The target was a cupin domain-containing protein from Ditylenchus destructor.

Target sequence: MTIRGTGEEAYDNFAMSVQYNPFDSVTTAFSMPIMNVPGKNITSLLVDYPPGEKAPAHRHGSAFVICYVLSGELRSQMEGEPARIYKKGEHFIEAPGAHHLIAENASQDQNCKVLAVIIHDTSEENVVEYD

Starting nanobody, numbered sequentially along the chain: QVQLQESGGGLVQAGGSLKLSCTASGLTSNINAMGWFRQIARKKREFVASIRLYSGITNYLDSVKGRFIISRDDAKNTLYLQMNSLKPEDTAVYYCAANAWFGGFSRADKINYWGQGTQVTVSS

Computed backbone of the complex, before any changes:
Amino acid sequence: MTIRGTGEEAYDNFAMSVQYNPFDSVTTAFSMPIMNVPGKNITSLLVDYPPGEKAPAHRHGSAFVICYVLSGELRSQMEGEPARIYKKGEHFIEAPGAHHLIAENASQDQNCKVLAVIIHDTSEENVVEYD
Amino acid sequence: QVQLQESGGGLVQAGGSLKLSCTASGLTSNINAMGWFRQIARKKREFVASIRLYSGITNYLDSVKGRFIISRDDAKNTLYLQMNSLKPEDTAVYYCAANAWFGGFSRADKINYWGQGTQVTVSS
Repeated sequence: MTIRGTGEEAYDNFAMSVQYNPFDSVTTAFSMPIMNVPGKNITSLLVDYPPGEKAPAHRHGSAFVICYVLSGELRSQMEGEPARIYKKGEHFIEAPGAHHLIAENASQDQNCKVLAVIIHDTSEENVVEYD
Repeated sequence: QVQLQESGGGLVQAGGSLKLSCTASGLTSNINAMGWFRQIARKKREFVASIRLYSGITNYLDSVKGRFIISRDDAKNTLYLQMNSLKPEDTAVYYCAANAWFGGFSRADKINYWGQGTQVTVSS
């Protein structure tokens, strides 16, 4: 394993240090300009999926999204791809313009938490479009 | 268009109870939480209680926990707040609120939809 790990260990440690807001399904962990990529921001969301929780179908406009499962299991489907269950330490992407059809807790009795990392234009404050 | 209408406010003696209702119309699938805020006089609206619409998880302001009960009747698109053991400090305008999935519910300035408010007055 590299000194930064394969991503799983580093992201697990990061998630353990971030404050969780139990009132909201989505909490902003951080948001900032990408210092070496002018015109782009990076925004990180902590997304909480207790049993029964699901996100509505959506797009992120022109943003690029990386979703990393911090705990539990997420059922996810991008339009044009089969649904899949992602487990702790696994990730998937939402390409610019992609339609995220399904995002829901795959378990009936375990919590699921996801880190969503969004790279977007600095001018885009609401990088979510609902159906 | 999401529209929220509160009812059930009024005047009650300390120690009494009231049940607030919030009838919702136009809810879309991206609305994932509903709840109650209150505004005391000229202060900021403060969170009182919430319920996540898909998972059913509830949260409460510490000072009302155990006295207030949030609930929902999905068939009637109606949110309730049962307020028991009322105190004079519960006197406020109570607002129904609804929020989309990627919005926050813990801060009033992030709420997508508000009702008109209903006055609750608790006399000593």

All structures and binding outcomes described here were computed, and none was measured.

Once the binder mutations Asn59Val and Phe102Val were made, the predicted interaction with the target was undermined. In the starting nanobody, Asn59 of CDR2 lay against target Phe23, while Phe102 of CDR3 sat among target Val26, Leu45, His58, His60, Val128 and Tyr130 and formed a backbone hydrogen bond to Tyr130. Valine was probably too short to fill the space occupied by the phenyl ring, but the variant could not be placed reliably on the target, and either mutation may have been responsible. The starting nanobody remained the working design.

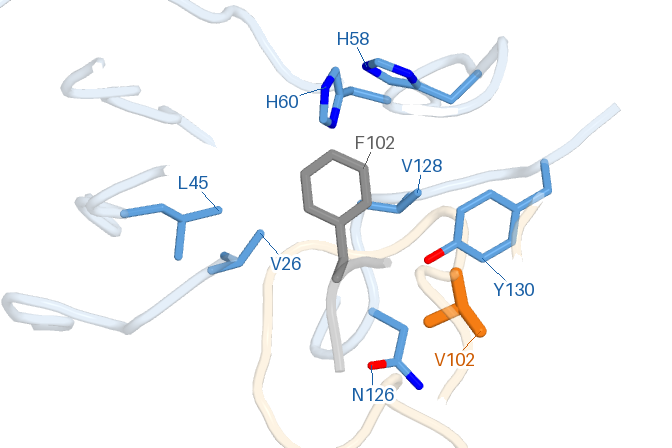
Phe102Val is overlaid on the earlier pose near target Val26, His58, His60 and Tyr130, with the old side chain in gray, the new one in orange and target residues in blue. Only one of the repeated predictions is pictured each time, with dashes for its possible hydrogen bonds; only those that persist from model to model count as bonds in the text.

For Ser106Asn, in CDR3, the predicted outcome was a loss of affinity. The serine had made hydrogen bonds to target Asn21 and Asp24, bonded to Asp24 through its backbone as well, and rested on target Phe23. No dependable model of the new complex emerged. Although asparagine is also polar, its longer side chain may have been unable to reproduce bonds made at the short reach of a serine hydroxyl.

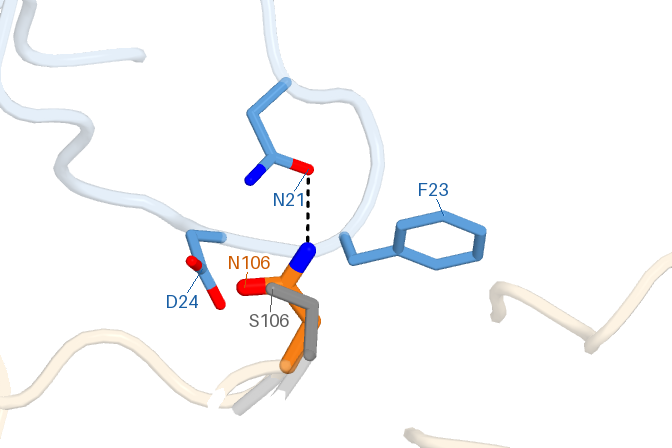
Ser106Asn is shown beside target Asn21, Phe23 and Asp24.

The binder was next changed by Asn30Tyr, in CDR1, with essentially no net effect on predicted binding. Asparagine had leaned on target Pro56 and Tyr130, and tyrosine met the same two residues. An aromatic ring can stack against either, but here the larger side chain found no additional partner, and the working design kept Asn30.

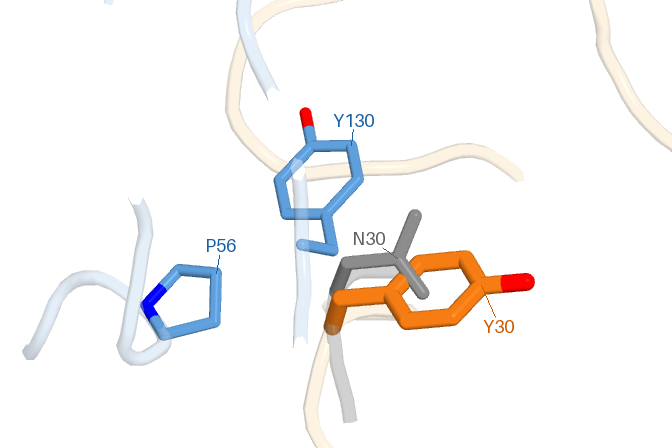
Asn30Tyr is shown with target Pro56 and Tyr130.

With Ser106Tyr in place, the modelled interaction was severely weakened, and the binding orientation became uncertain. Tyrosine retains a hydroxyl but carries it at the far end of a rigid ring, presumably well beyond the point from which serine had engaged target Asn21 and Asp24. Together with the asparagine result, this suggested that the site tolerated a side chain less well the larger it became.

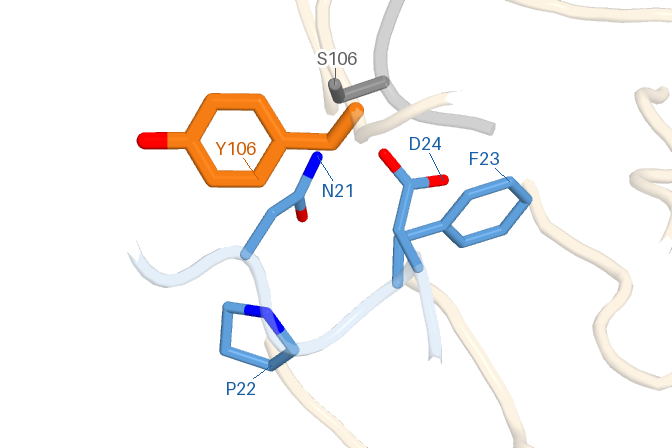
Ser106Tyr is shown against target Asn21, Pro22, Phe23 and Asp24.

The prediction for Ser55Gly, in CDR2, was a large loss of affinity. Ser55 had both touched target Glu53 and formed a hydrogen bond to it, a natural pairing of a hydroxyl with a carboxylate. Glycine removes the hydroxyl and makes a loop more flexible. Either effect could have contributed, and the variant gave no trustworthy structure with which to distinguish them.

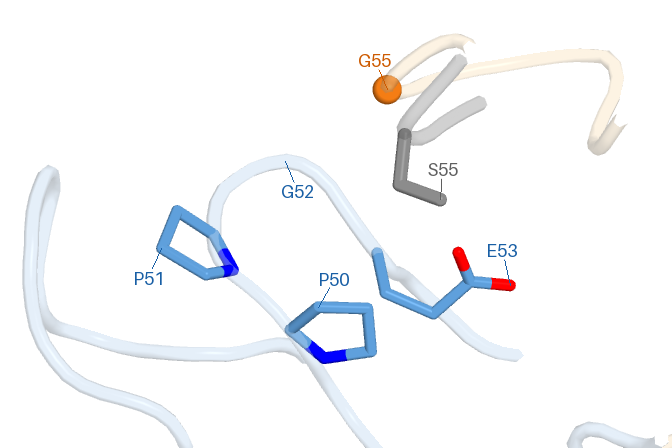
Ser55Gly is overlaid on the earlier pose beside target Pro50, Pro51, Gly52 and Glu53.

CDR3 was then altered by Trp101Leu, and what followed was a marked impairment of computed binding. The tryptophan had spread across target Ser25, Val26, Val47, Tyr49 and the stretch from Glu53 to Pro56, whereas the leucine variant had no well-defined position on the target. Hydrophobicity alone therefore seemed insufficient, probably because a branched aliphatic chain could not cover this surface as a flat ring had.

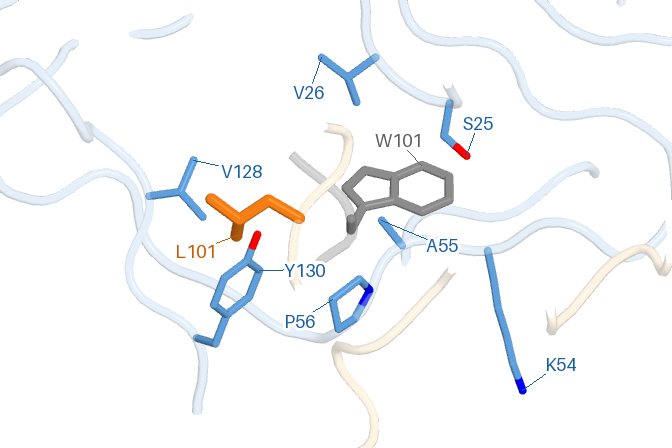
Trp101Leu is overlaid on the earlier pose among target Ser25, Val26, Lys54, Ala55 and Pro56.

After Tyr54Arg and Ser106Ala were introduced together, the predicted interaction was greatly weakened. Tyr54, in CDR2, had lain along target Lys54, so arginine would have brought one positive charge close to another. Alanine was small enough for position 106 but lacked the hydroxyl that had bonded to target Asn21 and Asp24. Both explanations were plausible, although the complex was too uncertain to confirm either.

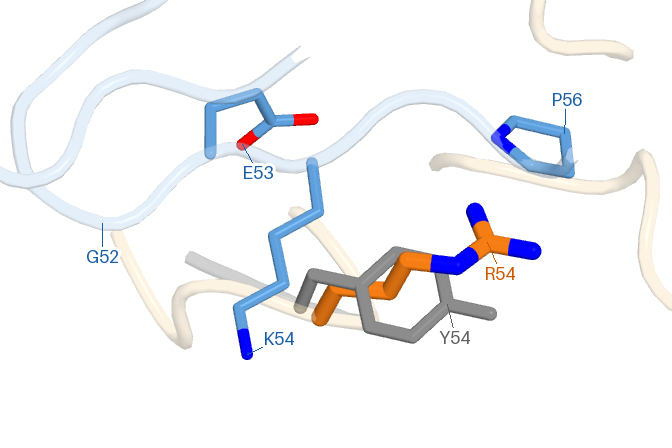
Tyr54Arg is shown near target Gly52, Glu53, Lys54 and Pro56.

For Tyr54Asp combined with Ser106Val, the expected outcome was a steep fall in affinity, and no convincing bound arrangement was found. Aspartate might in principle have paired with target Lys54, but it gave up the ring that had supported the lysine, while valine offered only methyl groups to the polar target residues Asn21 and Asp24. Since both substitutions of binder Tyr54 had come with the loss of Ser106, the preference of position 54 remained unresolved.

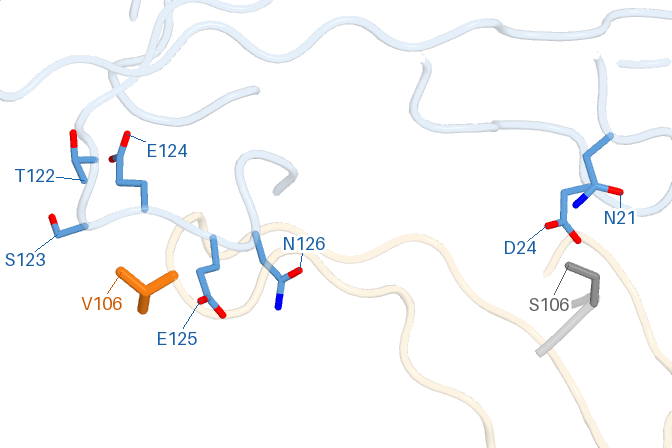
Ser106Val is overlaid on the earlier pose near target Asn21, Asp24 and Thr122 to Asn126.

The binder then received Trp101His and Phe105Glu, both in CDR3, and predicted binding was impaired. Histidine offered a smaller, more polar ring to the surface around target Val26, Val47 and Tyr49. Phe105 had bonded to target Asp24 through its backbone, which glutamate could also do, though at the possible cost of repulsion between the two acids. The new contacts could not be established, nor the loss assigned to one mutation.

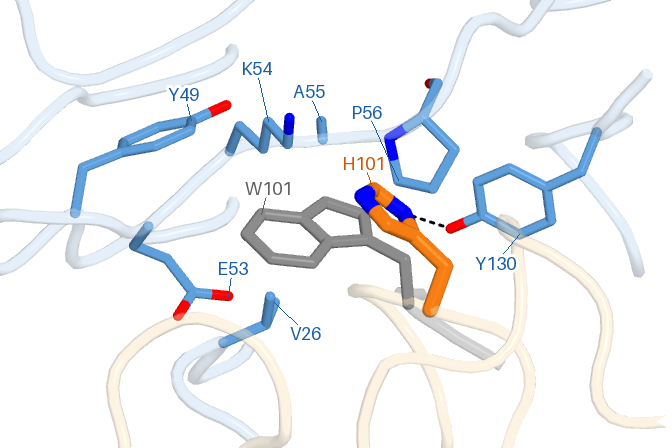
Trp101His is shown among target Val26, Tyr49, Glu53 to Pro56 and Tyr130.

Once Tyr54Arg was paired with Trp101Arg, the computed interaction was badly undermined, leaving no credible model of the complex. Two aromatic residues had been exchanged for flexible cations, one beside target Lys54 and the other over a patch that included target Val26, Val47 and Pro56. Charge repulsion and the cost of burying a guanidinium group may both have played a part.

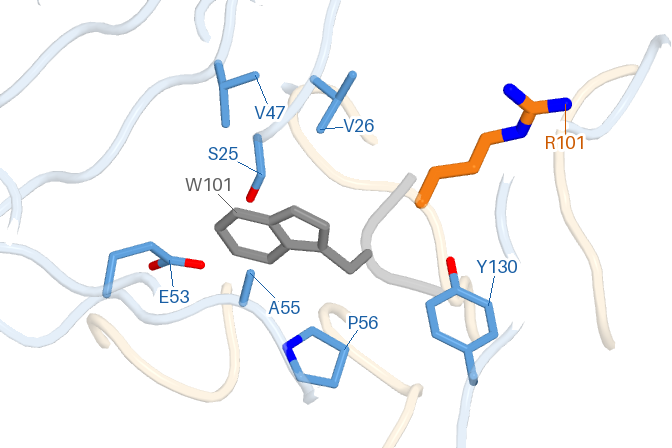
Trp101Arg is overlaid on the earlier pose among target Ser25, Val26, Val47, Glu53 and Pro56.

For Arg52Asn, in CDR2, a large loss of affinity was predicted. The arginine had linked two segments of the target, donating hydrogen bonds to the backbone of Pro22 and Asp24 and forming a salt bridge with Asp48. A short, neutral asparagine was unlikely to do both, and the variant's placement was unreliable. The working design was thus still the starting sequence.

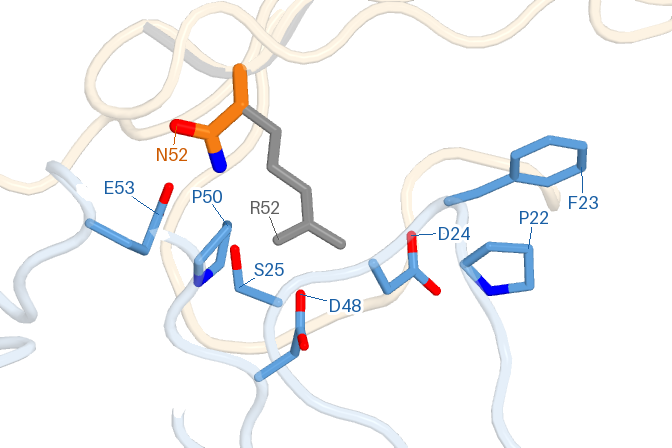
Arg52Asn is overlaid on the earlier pose near target Pro22, Phe23, Asp24, Asp48 and Glu53.

CDR2 was next changed by Ser50Gly and Ile57Lys, and predicted binding was enhanced. Ile57 had simply rested on target Pro50. Lysine kept that contact and added a salt bridge to target Asp48 and a hydrogen bond to the backbone of target Pro22, as suits a long aliphatic chain ending in a positive charge. Ser50 had had no consistent partner, and glycine only grazed target Phe23. Nearby, binder Arg52 gained contacts with target Phe23 and Ser25, including a hydrogen bond to the Phe23 backbone, while binder Phe47 and Ser106 lost touch with Phe23. The new bonds of the lysine offered the readiest explanation, but its effect was not isolated. Both mutations entered the working design.

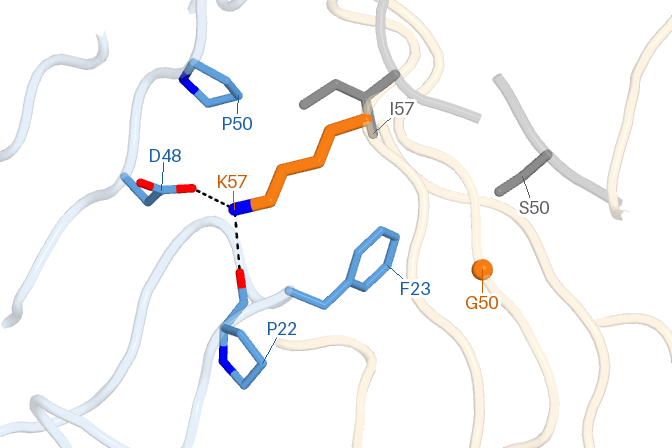
Ile57Lys and Ser50Gly are shown with target Pro22, Phe23, Asp48 and Pro50.

When Thr58Ile and Trp101Phe were added, the modelled interaction was strengthened. In the working design, Trp101 had formed hydrogen bonds to target Glu53 and the backbone of Lys54. Phenylalanine gave these up yet covered the same target surface, from Ser25 and Val26 across Val47 and Tyr49 to Pro56. Set beside the leucine result, this suggested that a flat, nonpolar ring mattered more than the indole nitrogen. In CDR2, Thr58 had only brushed target Phe23 and isoleucine made no lasting contact, although binder Ala33 and the framework residue Phe47 now lay against Phe23. The contributions could not be separated, and the pair was carried forward.

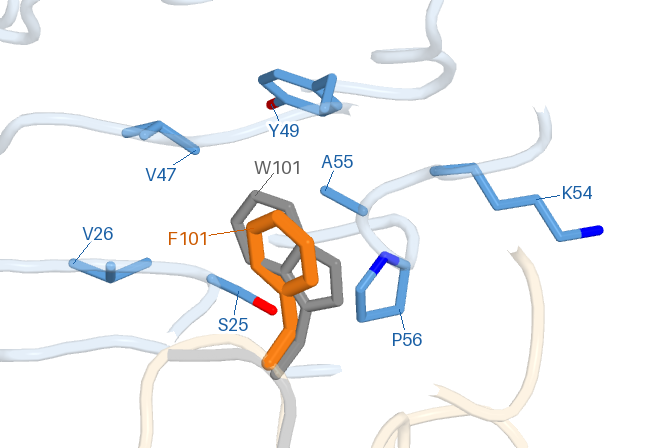
Trp101Phe is shown among target Ser25, Val26, Val47, Tyr49 and Lys54 to Pro56.

The predicted result of Phe102Tyr was a loss of affinity. Tyrosine preserved the contacts with target Val26, His58, Val128 and Tyr130, along with the backbone hydrogen bond to Tyr130, but no longer met target His60. The added hydroxyl may have shifted the ring or been costly to bury without a partner, and phenylalanine was retained.

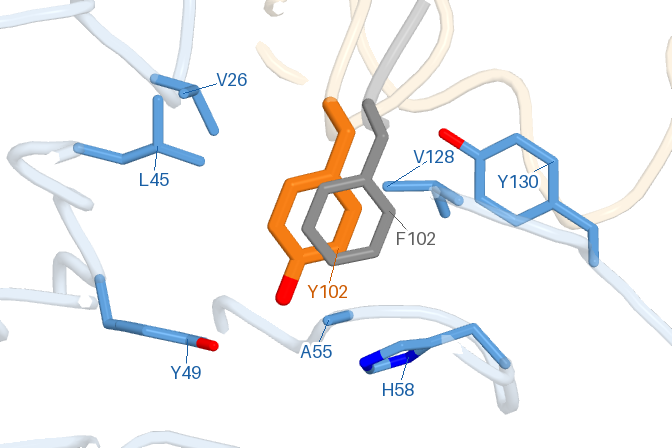
Phe102Tyr is shown among target Val26, Leu45, His58, Val128 and Tyr130.

The binder was then modified by Asn59Gly, in CDR2, and a large enhancement of predicted binding followed. Asparagine had been hydrogen-bonded to target Asn21 and had lain on target Phe23, whereas glycine scarcely reached Phe23. Binder Phe102 also lost its contact with target Val26. The contacts therefore did not explain the gain. Removing the side chain may have relieved crowding beside Phe23 or allowed the binder's backbone to settle more favorably. Gly59 became part of the working design.

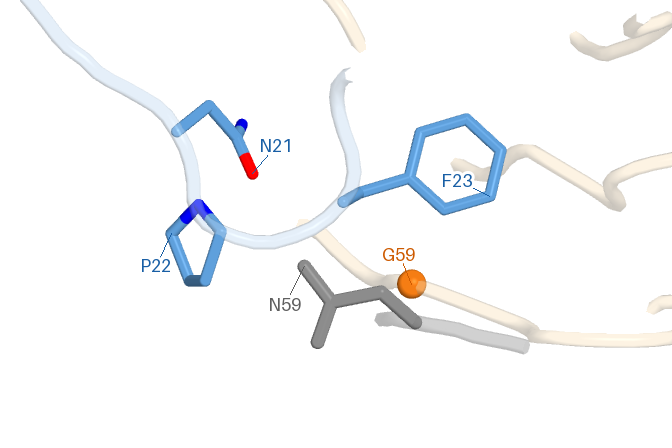
Asn59Gly is shown beside target Asn21, Pro22 and Phe23.

Once Ser55Tyr was made, the predicted interaction was sharply weakened. The serine had fitted against target Pro50 and Glu53 and bonded to the glutamate, while the tyrosine variant could not be positioned with any certainty and was set aside. Because glycine had also fared poorly here, the position appeared to call for a hydroxyl held close to the backbone.

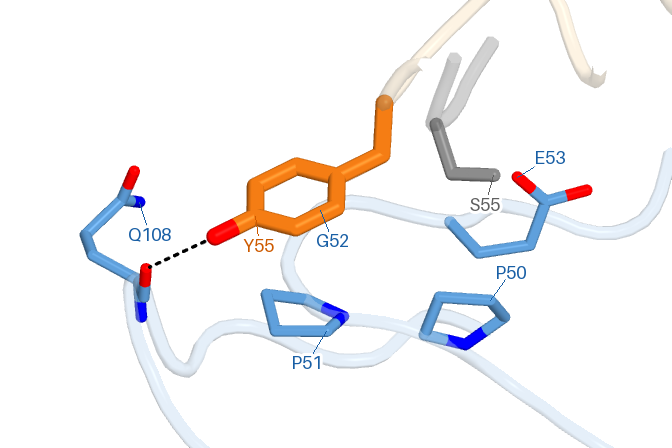
Ser55Tyr is shown near target Pro50 to Glu53 and Gln108.

For Ser29Gly, in CDR1, the computed outcome was a large drop in affinity. Serine and glycine alike made only glancing contact with target Pro56, so the local contacts gave no explanation. Farther away, binder Ala33 parted from target Phe23, and binder Phe102 exchanged target His60 for Val26. A more flexible CDR1 might have altered how the neighboring loops were seated, and Ser29 was kept.

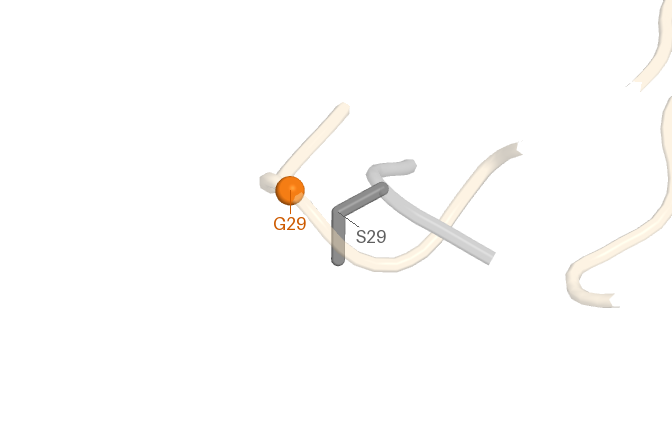
Ser29Gly is shown with no target residue close enough to be drawn.

The binder was changed by Asn32Arg and Gly59Val, and predicted binding was severely impaired. Asn32, in CDR1, had formed a hydrogen bond to target Glu53. Arginine instead bonded to the backbone of target Lys54 and lay on Pro56, and binder Arg52 lost its salt bridge with Glu53. Valine restored fuller contact with target Phe23, and binder Phe102 regained target Val26, but the added packing did not yield a better design. Disruption around Glu53 and renewed crowding at position 59 were both possible causes, and neither mutation was adopted.

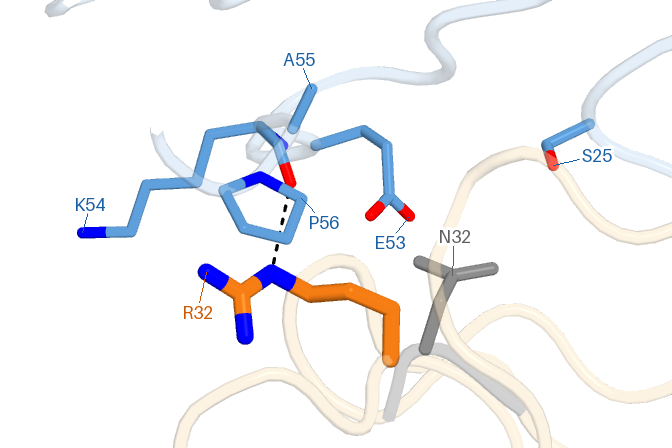
Asn32Arg is shown with target Ser25, Glu53, Lys54, Ala55 and Pro56.

The best design overall therefore carried Ser50Gly, Ile57Lys, Thr58Ile, Asn59Gly and Trp101Phe. It was predicted to bind far better than the starting nanobody, and its interface was modelled with confidence.

Final sequence: QVQLQESGGGLVQAGGSLKLSCTASGLTSNINAMGWFRQIARKKREFVAGIRLYSGKIGYLDSVKGRFIISRDDAKNTLYLQMNSLKPEDTAVYYCAANAFFGGFSRADKINYWGQGTQVTVSS

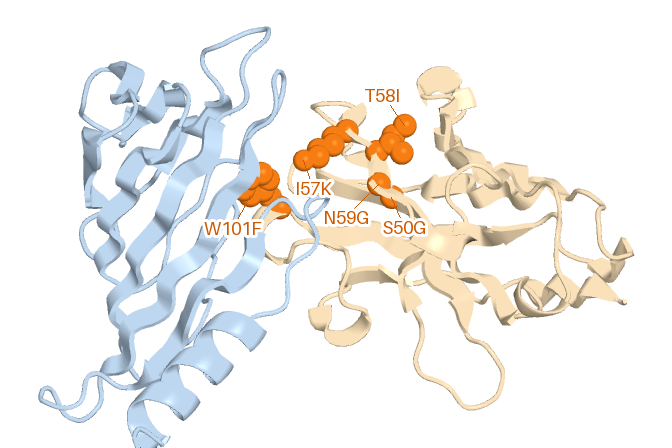
The whole final complex is shown with the target in pale blue, the binder in pale orange and the side chains that differ from the start as orange spheres.

Taken together, the predictions favored a binder that presented two adjacent, nonpolar aromatic rings from CDR3. Phe101 covered target Val26, Val47, Tyr49 and the loop from Glu53 to Pro56, where tryptophan had also served, and Phe102 lay against target His58, His60, Val128 and Tyr130. In CDR2, they favored long, positively charged side chains directed at the target's acids and backbone carbonyls, with Arg52 reaching target Asp48 and Glu53, and Lys57, introduced alongside Gly50, sharing Asp48. Serine was preferred at binder positions 55 and 106, where a short hydroxyl could meet target Glu53 and Asp24, respectively. Beside target Phe23, glycine was favored at binder position 59 even though it made less contact, whereas position 30 accepted asparagine and tyrosine about equally.

The predictions argued against replacing the ring at binder position 101 with leucine, adding a hydroxyl to Phe102, shortening Arg52, or enlarging Ser55 or Ser106. Nor was glycine generally beneficial, since it was strongly disfavored at position 55 and at position 29, where serine was worth preserving although it hardly reached the target.